# Shaping a nanobody against a bacterial cold shock domain

The starting design is a 122-residue nanobody that lays its CDR3 loop across the strands of a bacterial cold shock domain-containing protein. Structures and binding outcomes here are all computed predictions, with no experimental measurements behind them.

Target sequence: MASTNGTVKRLVSDKGFGFVAAADGNEYFFHQSSCAVPFDQLREGDSVTFETGQGPKGPRAENVRKSGS

Starting nanobody: QVQLVESGGGSVQPGESLRLSCQASGRIDDLEAVAWYRQAPGKQRELVARISSSGSTYYGDSAWGRFTISRDNTRNTVYLQMTSLNVEDTAVYYCNGFSVEGGSYEGLTDYWGRGTQVTVSS

Co-folded model of the target and the binder:
Amino acid sequence: MASTNGTVKRLVSDKGFGFVAAADGNEYFFHQSSCAVPFDQLREGDSVTFETGQGPKGPRAENVRKSGS
Amino acid sequence: QVQLVESGGGSVQPGESLRLSCQASGRIDDLEAVAWYRQAPGKQRELVARISSSGSTYYGDSAWGRFTISRDNTRNTVYLQMTSLNVEDTAVYYCNGFSVEGGSYEGLTDYWGRGTQVTVSS
């Protein structure tokens, strides 16, 4: 399974990126270009589903979308 | 540690072009994104353009189809090609980058250059 469940932990909305936390406690960076929903509709605490990927210095979340969509 | 050094600024006449360079002392491909900001006297710093590690670009309103951001990993440099300059483009232009060690906010490091002056006057 490529999909992972998690929660939006932090948004840096003025710079267009954020961080999600998976159920196991690991965090993943994501850029707004990796969102399947409009970035401005995300709020800290939202339940999301995403695929994990690898960025330059660590893990990333890709195809970030709200859970139950 | 990454140091960002801007160059290519100067004085030009309206309608002319300049290319700014932002050279990194470390590996530029370790950065999640590199951006150009500018600040005119008495104004707030504003985003001009951003390029991500995957090559995705974003342009602020001030760039309006006149500026192009690009990245050359072999030269460890990000460029801002500016065309059709006008007096309102006069500002100090800053290079900004950030990296995220691991996947968490605690691993975020933000880097700023010292800026390069662009002056557009007749």

Numbering runs sequentially along each chain, without an antibody scheme. The nanobody's Phe98, Val100, Tyr105 and Leu108 cover a target patch built around Phe17, Phe19 and Phe29. At its rim, the binder's Glu32, Glu101 and Asp110 pair with the target's Arg60, Lys57 and Lys15, respectively.

Each round mutates the best design so far, called the parent, and is compared with it. Mutations always refer to the nanobody.

## CDR3 and the aromatic face

Round 1. Binder Ser99 grazes target Lys57, and Glu101 forms a salt bridge with that lysine. What do p.Ser99Tyr and p.Glu101Gly do?

Prediction: The pair impairs binding, and the parent stays. No reliable pose emerges, so there are no new contacts to read. A bulky ring or a more flexible backbone might unsettle the loop.

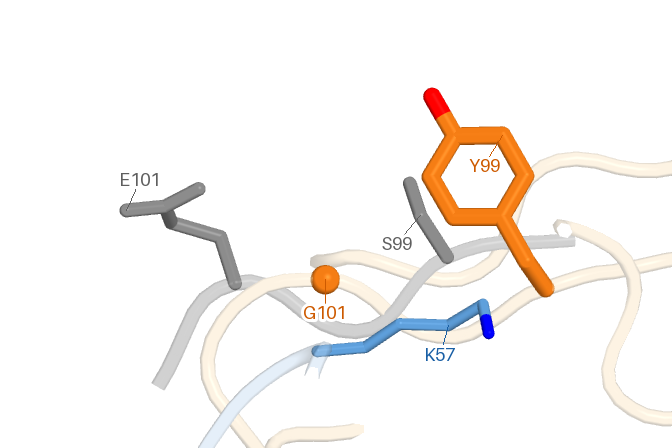
Here p.Ser99Tyr and p.Glu101Gly appear beside target Lys57, with old side chains gray, new ones orange and target residues blue. These views use one predicted model apiece and draw its polar contacts as dashes; the description keeps to bonds found in a majority of the models.

Round 2. Binder Leu31 brushes target Pro56, while Phe98 rests against target Phe17 and Phe29. How do p.Leu31Ile and p.Phe98Lys fare?

Prediction: The variant ranks far worse, with no dependable placement. Burying a charged lysine among aromatic rings is the likelier cost, though the mutations are not separated.

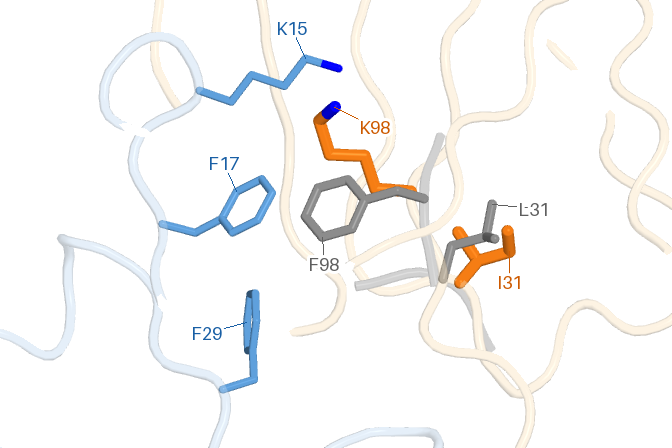
The mutations p.Leu31Ile and p.Phe98Lys, overlaid on the parent's pose, with target Lys15, Phe17 and Phe29.

Round 3. Binder Glu32 meets target Phe29 and Pro56 and pairs with Arg60; Tyr105 lies against target Arg10, Val12 and Phe19. What follows from p.Glu32Tyr and p.Tyr105Leu?

Prediction: The modelled interface deteriorates sharply, leaving the pose uncertain. Giving up both a negative charge and a broad ring probably weakens separate anchors at once.

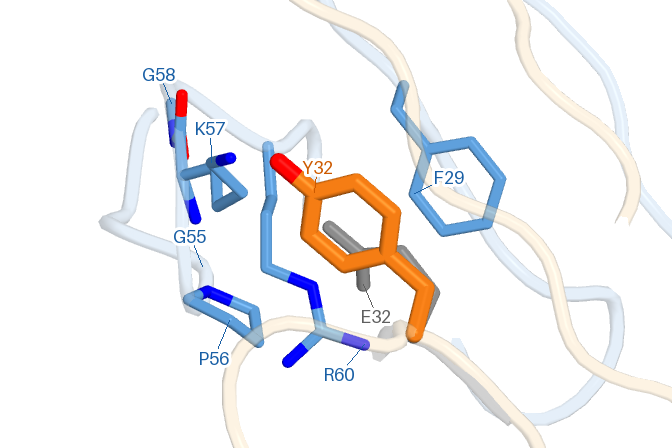
The mutation p.Glu32Tyr, overlaid on the parent's pose, near target Phe29, Pro56, Lys57 and Arg60.

Round 4. Binder Phe98 sits on target Phe17 and Phe29, and Gly102 shares a backbone hydrogen bond with target Lys57. What about p.Phe98Leu with p.Gly102Ala?

Prediction: This ranks worse and yields no trustworthy pose. Leucine may cover the rings less well, or alanine may restrict a turn that suits glycine.

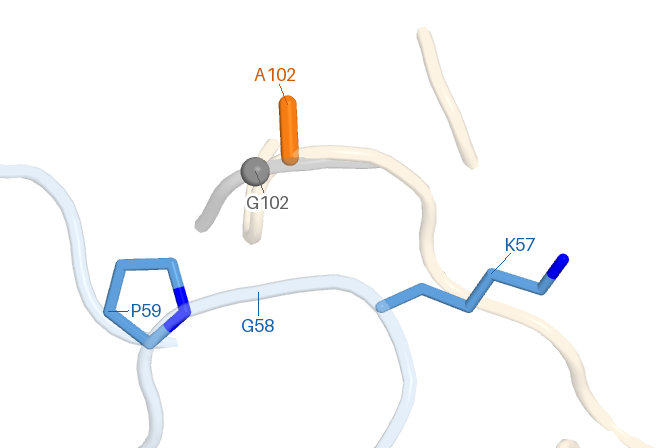
The mutation p.Gly102Ala beside target Lys57, Gly58 and Pro59.

Round 5. Binder Gly102 bonds to the backbone of target Lys57, and Ser104 leans on target Glu27. How does the loop take p.Gly102Thr and p.Ser104Asn?

Prediction: Binding is expected to diminish, and the placement is unresolved. Branched threonine may fit poorly where the backbones meet, although asparagine could also contribute.

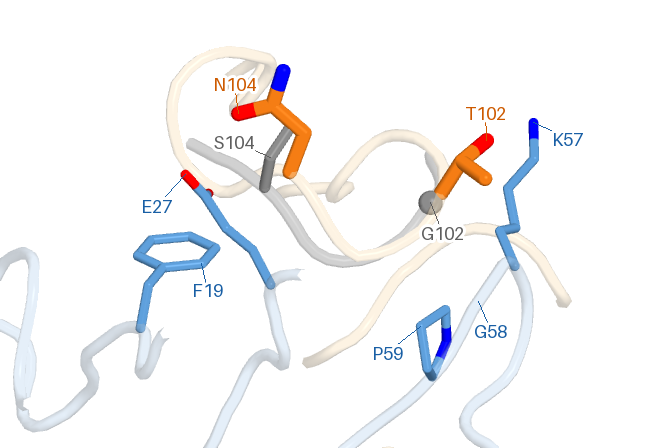
The mutations p.Gly102Thr and p.Ser104Asn, overlaid on the parent's pose, with target Phe19, Glu27 and Lys57 to Pro59.

Round 6. Binder Ser53 only skims target Pro56, while Gly102 holds the backbone of target Lys57. What happens with p.Ser53Gly and p.Gly102His?

Prediction: The variant ranks worse, again without a settled pose. Replacing Gly102 is common to rounds 4 to 6, suggesting that a side chain there is unwelcome. The starting design remains the parent.

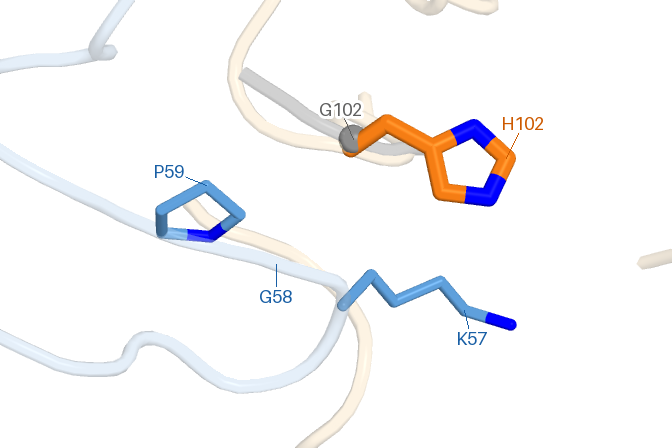
The mutation p.Gly102His next to target Lys57, Gly58 and Pro59.

## Around the target's Lys15 and His31

Round 7. Binder Leu31 lightly contacts target Pro56; Arg50 lies against target Lys15 and hydrogen-bonds to its backbone. What do p.Leu31Phe and p.Arg50Gln bring?

Prediction: The modelled interface improves, and this becomes the parent. Phe31 still only grazes Pro56. Gln50 keeps the backbone bond and adds a hydrogen bond to target His31. Binder Tyr58 now meets His31 and bonds to the backbone of target Ser33, while binder Ser53 bonds to target Arg60. A shorter, neutral side chain beside the positive Lys15 plausibly lets CDR2 settle closer, though Phe31 may share the credit.

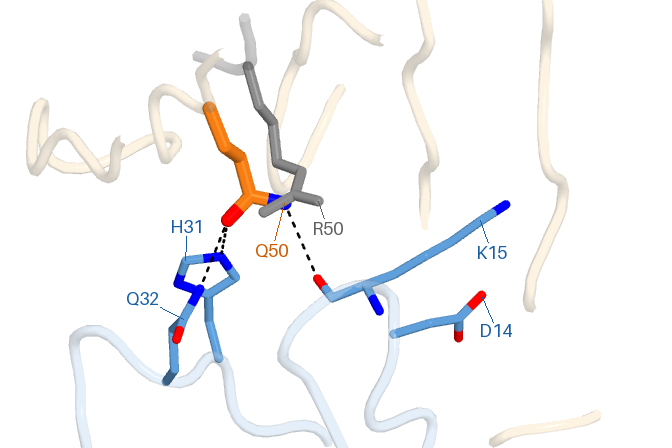
The mutation p.Arg50Gln among target Asp14, Lys15, His31 and Gln32.

Round 8. Binder Val100 nestles against target Phe19 and Phe29, and Asp110 pairs with target Lys15. What comes of lengthening both, with p.Val100Leu and p.Asp110Glu?

Prediction: The ranking is essentially unchanged, so the parent stays. Leu100 touches the same rings, and Glu110 keeps the salt bridge while also lying against Lys15. Binder Tyr105 loses a backbone hydrogen bond to target Glu27. Preserving each residue's chemistry seems to preserve its role.

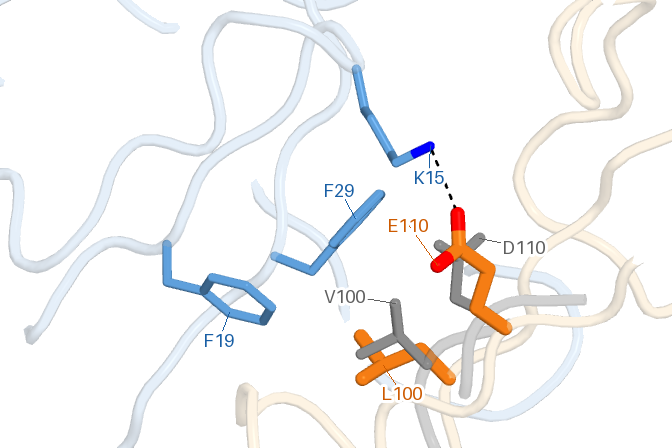
The mutations p.Val100Leu and p.Asp110Glu with target Lys15, Phe19 and Phe29.

Round 9. Binder Glu32 touches target Phe29 and Pro56 and pairs with Arg60; Asn96 just reaches target Lys15. How do p.Glu32Trp and p.Asn96Gly perform?

Prediction: They severely impair binding, and no convincing pose remains. As in round 3, a large ring replaces the acid facing Arg60, a likely cost. Glycine could also loosen the base of CDR3.

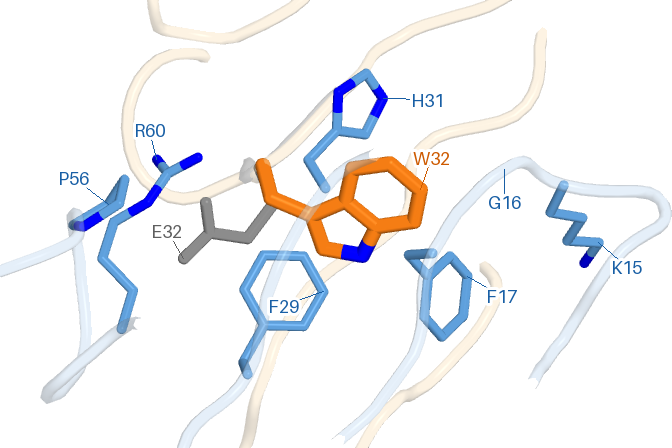
The mutation p.Glu32Trp, overlaid on the parent's pose, near target Phe17, Phe29, His31, Pro56 and Arg60.

Round 10. Binder Leu108 rests on target Phe17, while Thr109 has no stable target contact. What is the effect of p.Leu108Phe and p.Thr109His?

Prediction: The pair boosts binding and is carried forward. Phe108 contacts both Phe17 and target Lys15, whereas His109 finds no steady partner. Binder Asn96 now hydrogen-bonds to Lys15, Phe98 leans on it, and framework Tyr37 bonds to the backbone of target Asp14. Bonds from binder Ser53 to target Arg60 and binder Tyr105 to target Glu27 disappear. The new phenyl ring probably helps enclose the lysine's hydrocarbon stem, although its effect is not isolated.

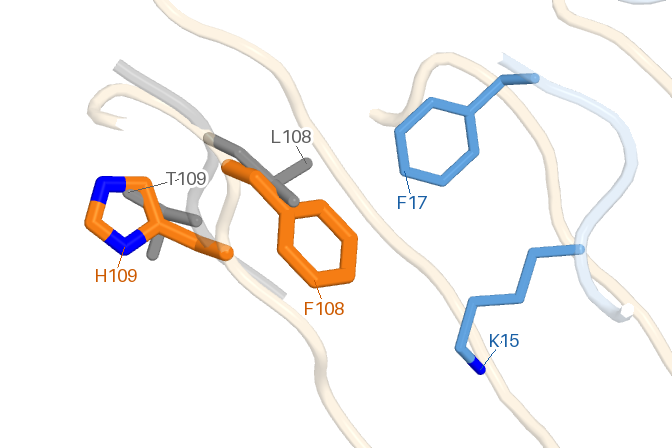
The mutations p.Leu108Phe and p.Thr109His with target Lys15 and Phe17.

## CDR2 and the target's Lys57–Arg60 stretch

Round 11. Binder Gln50 hydrogen-bonds to target His31, Gln32 and the Lys15 backbone; Ser99 has no lasting contact. Where do p.Gln50Arg and p.Ser99Ile lead?

Prediction: The design ranks far worse. Arg50 keeps the Lys15 backbone bond but loses those to His31 and Gln32, and binder Tyr58 lets go of target His31 and Ser33. Ile99 reaches target Lys57, while binder Asp30 pairs with that lysine and Ser53 bonds to target Arg60. This largely reverses round 7's contact changes, pointing to arginine as the probable cause.

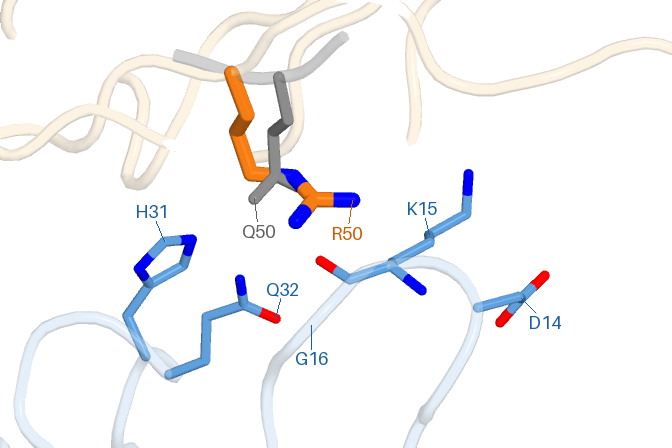
The mutation p.Gln50Arg near target Asp14, Lys15, His31 and Gln32.

Round 12. Binder Ser52 brushes target His31 and Ser33. Val100 sits on target Phe19 and Phe29, its backbone bonded to Arg60. What do p.Ser52Tyr and p.Val100Leu produce?

Prediction: The modelled interface deteriorates badly, with no reliable pose. Leu100 was tolerated in round 8, albeit in another parent, so crowding by tyrosine is the stronger suspect.

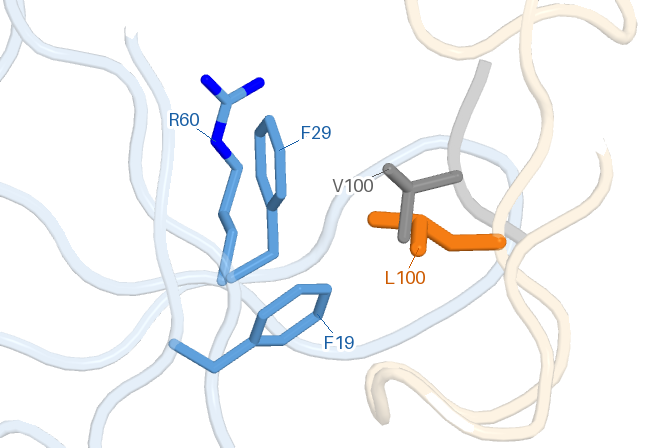
The mutation p.Val100Leu with target Phe19, Phe29 and Arg60.

Round 13. Binder Ser52 lies at the edge of target His31 and Ser33, and Gly102's backbone bonds to target Lys57 and Arg60. How do p.Ser52Asp and p.Gly102Ser compare?

Prediction: Binding is expected to diminish greatly. Asp52 contacts His31, hydrogen-bonds to Ser33 and forms a salt bridge with Arg60. However, Ser102 keeps the Lys57 bond without the one to Arg60. Binder Tyr37 and Gln50 lose their bonds to the target backbone, and Tyr58 leaves His31. The new contacts apparently come at the expense of the wider fit.

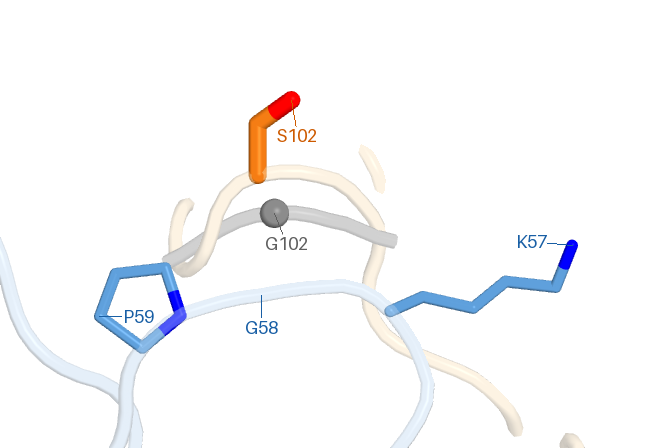
The mutation p.Gly102Ser alongside target Lys57, Gly58 and Pro59.

Round 14. Binder Ser99 makes no steady contact, while Glu101 lies against target Lys57 in a salt bridge. What happens with p.Ser99Ile and p.Glu101Arg?

Prediction: This ranks better and becomes the parent. Ile99 settles against Lys57, which Arg101 hardly touches. Binder Glu32 now contacts the lysine and takes over the salt bridge, and Asp30's backbone bonds to it. Lys57 seems well served by a hydrophobic neighbour and an acid from CDR1, making Glu101 dispensable. Ile99's presence here also strengthens the case against Arg50 in round 11.

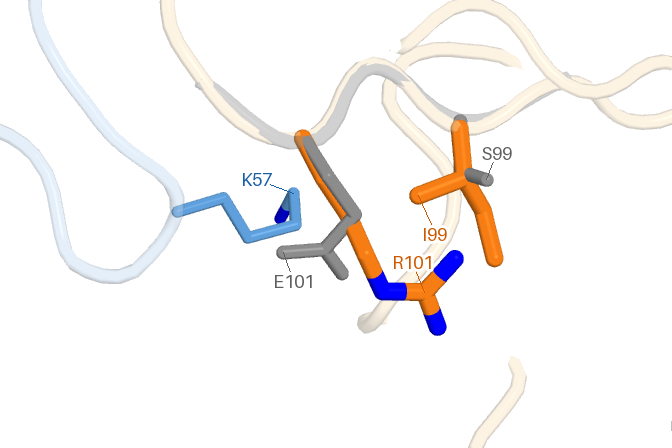
The mutations p.Ser99Ile and p.Glu101Arg around target Lys57.

Round 15. Binder Gln50 bonds to target Lys15, His31 and Gln32; Val100 contacts target Phe19, Phe29 and Arg60. How does this parent respond to p.Gln50Arg and p.Val100Leu?

Prediction: The pair strongly impairs binding, and the pose becomes uncertain. Given rounds 7, 8 and 11, arginine's length and charge are the likelier explanation.

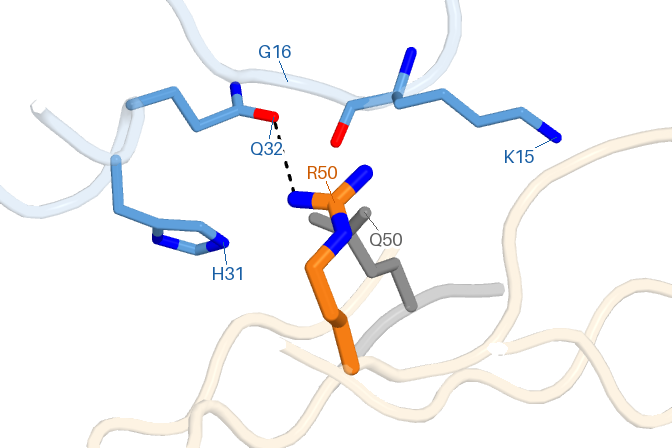
The mutation p.Gln50Arg beside target Lys15, Gly16, His31 and Gln32.

## The CDR3 tip and the flanking loops

Round 16. Binder Gly102 bonds through its backbone to target Lys57 and Arg60, and Tyr105 spans target Arg10, Val12 and Phe19. What results from p.Gly102Arg and p.Tyr105Val?

Prediction: The variant ranks far worse. Arg102 retains the Lys57 bond but loses Arg60. Val105 keeps Phe19 and gains a backbone bond to target Glu27, yet misses Arg10 and Val12. Lys57 also switches its salt bridge from binder Glu32 to Asp30. Reduced coverage and a disturbed turn may both contribute.

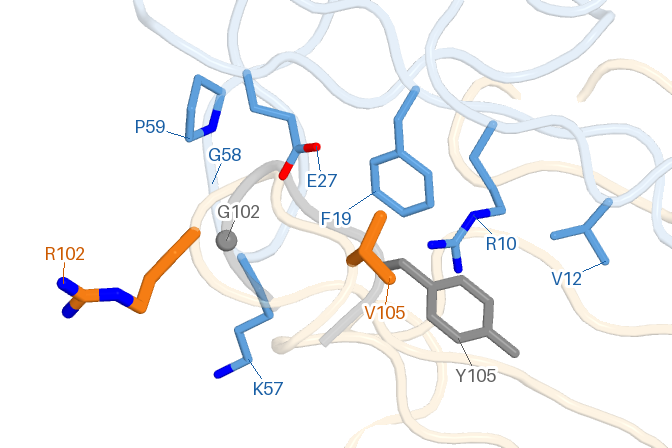
The mutations p.Gly102Arg and p.Tyr105Val with target Arg10, Val12, Phe19, Glu27 and Lys57 to Pro59.

Round 17. Binder Tyr58 lies along target His31, Gln32 and Ser33, bonding to the Ser33 backbone; Tyr105 covers target Arg10, Val12 and Phe19. What about p.Tyr58Asn and p.Tyr105Leu?

Prediction: The modelled interface deteriorates. Asn58 merely grazes Gln32, and Leu105 misses Val12. Binder Ser52 gains contact with His31, but Gly103 loses its backbone bond to target Tyr28, and Ser104 leaves target Glu27. The smaller side chains seem unable to match tyrosine's reach.

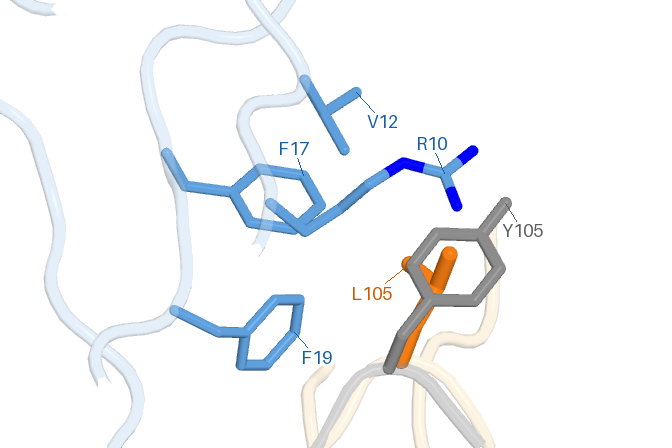
The mutation p.Tyr105Leu with target Arg10, Val12, Phe17 and Phe19.

Round 18. Binder Glu32 touches target Phe29 and forms salt bridges with Lys57 and Arg60; Ala33 skims target His31. What do p.Glu32Gln and p.Ala33Leu change?

Prediction: Binding is expected to diminish steeply, with no dependable pose. Glutamine keeps glutamate's shape without its charge, suggesting that the charge matters, though leucine could also crowd His31.

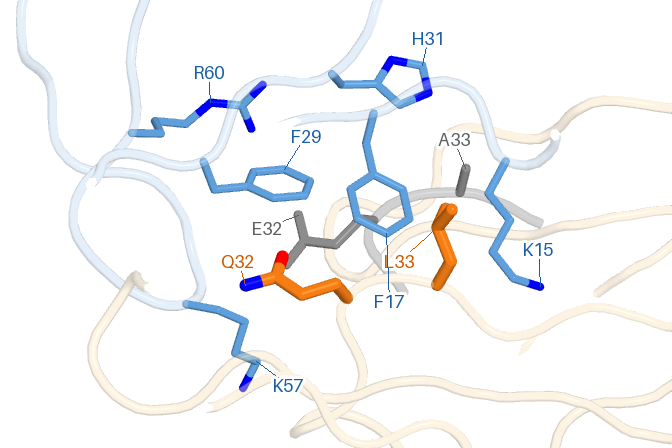
The mutations p.Glu32Gln and p.Ala33Leu near target Phe29, His31, Lys57 and Arg60.

Round 19. Binder Asp30's backbone bonds to target Lys57, and Val100 rests on target Phe19 and Phe29 while bonding to Arg60. How do p.Asp30Ile and p.Val100Asp turn out?

Prediction: They rank far worse, leave the placement unresolved and are not kept. Aspartate is probably costly to bury against phenylalanines, and isoleucine removes an acid near Lys57.

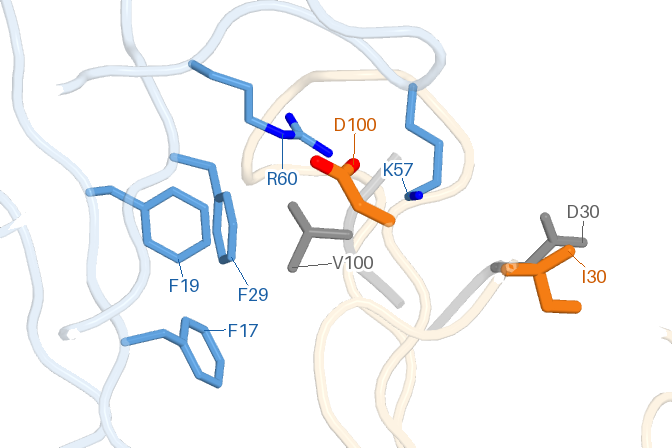
The mutations p.Asp30Ile and p.Val100Asp, overlaid on the parent's pose, with target Phe17, Phe19, Phe29, Lys57 and Arg60.

## What this target wants from a binder

The best design is the one from round 14, carrying p.Leu31Phe, p.Arg50Gln, p.Ser99Ile, p.Glu101Arg, p.Leu108Phe and p.Thr109His. It ranks far better than the start, and its interface is predicted with confidence.

Final nanobody: QVQLVESGGGSVQPGESLRLSCQASGRIDDFEAVAWYRQAPGKQRELVAQISSSGSTYYGDSAWGRFTISRDNTRNTVYLQMTSLNVEDTAVYYCNGFIVRGGSYEGFHDYWGRGTQVTVSS

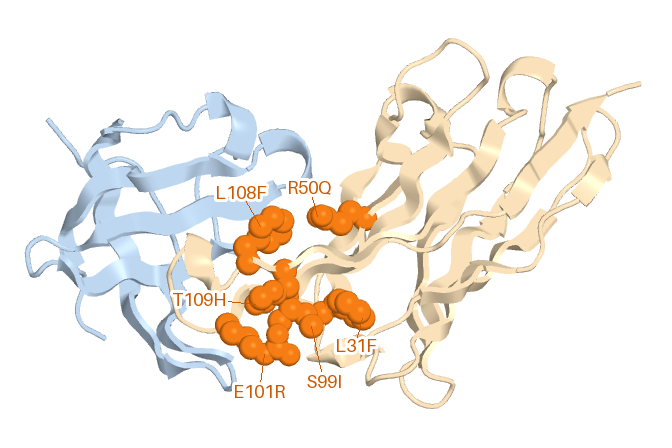
The whole final complex, with the target pale blue, the binder pale orange and side chains that differ from the start as orange spheres.

Because mutations came in pairs, individual preferences are inferences. The predictions favor hydrophobic cover over the target's Phe17, Phe19 and Phe29: phenylalanine at binder positions 98 and 108, valine or possibly leucine at 100, and tyrosine at 105 to reach target Arg10 and Val12. They also favor glycine at 102, which, together with the untested Gly103, bonds directly to the target's backbone.

At the rim, they favor binder Glu32 between target Lys57 and Arg60, Ile99 against Lys57, and an acid at 110 facing target Lys15. Neutral Gln50 and aromatic Tyr58 suit the target's His31 to Ser33 stretch. Binder Phe31, Arg101 and His109 make little direct contact, so their own contributions remain unclear.

The predictions argue against charges on the aromatic patch, arginine at binder position 50, any side chain at 102, loss of the acid at 32, enlarging Ser52, and shrinking Tyr58 or Tyr105. They favor a new contact only when the surrounding fit survives it.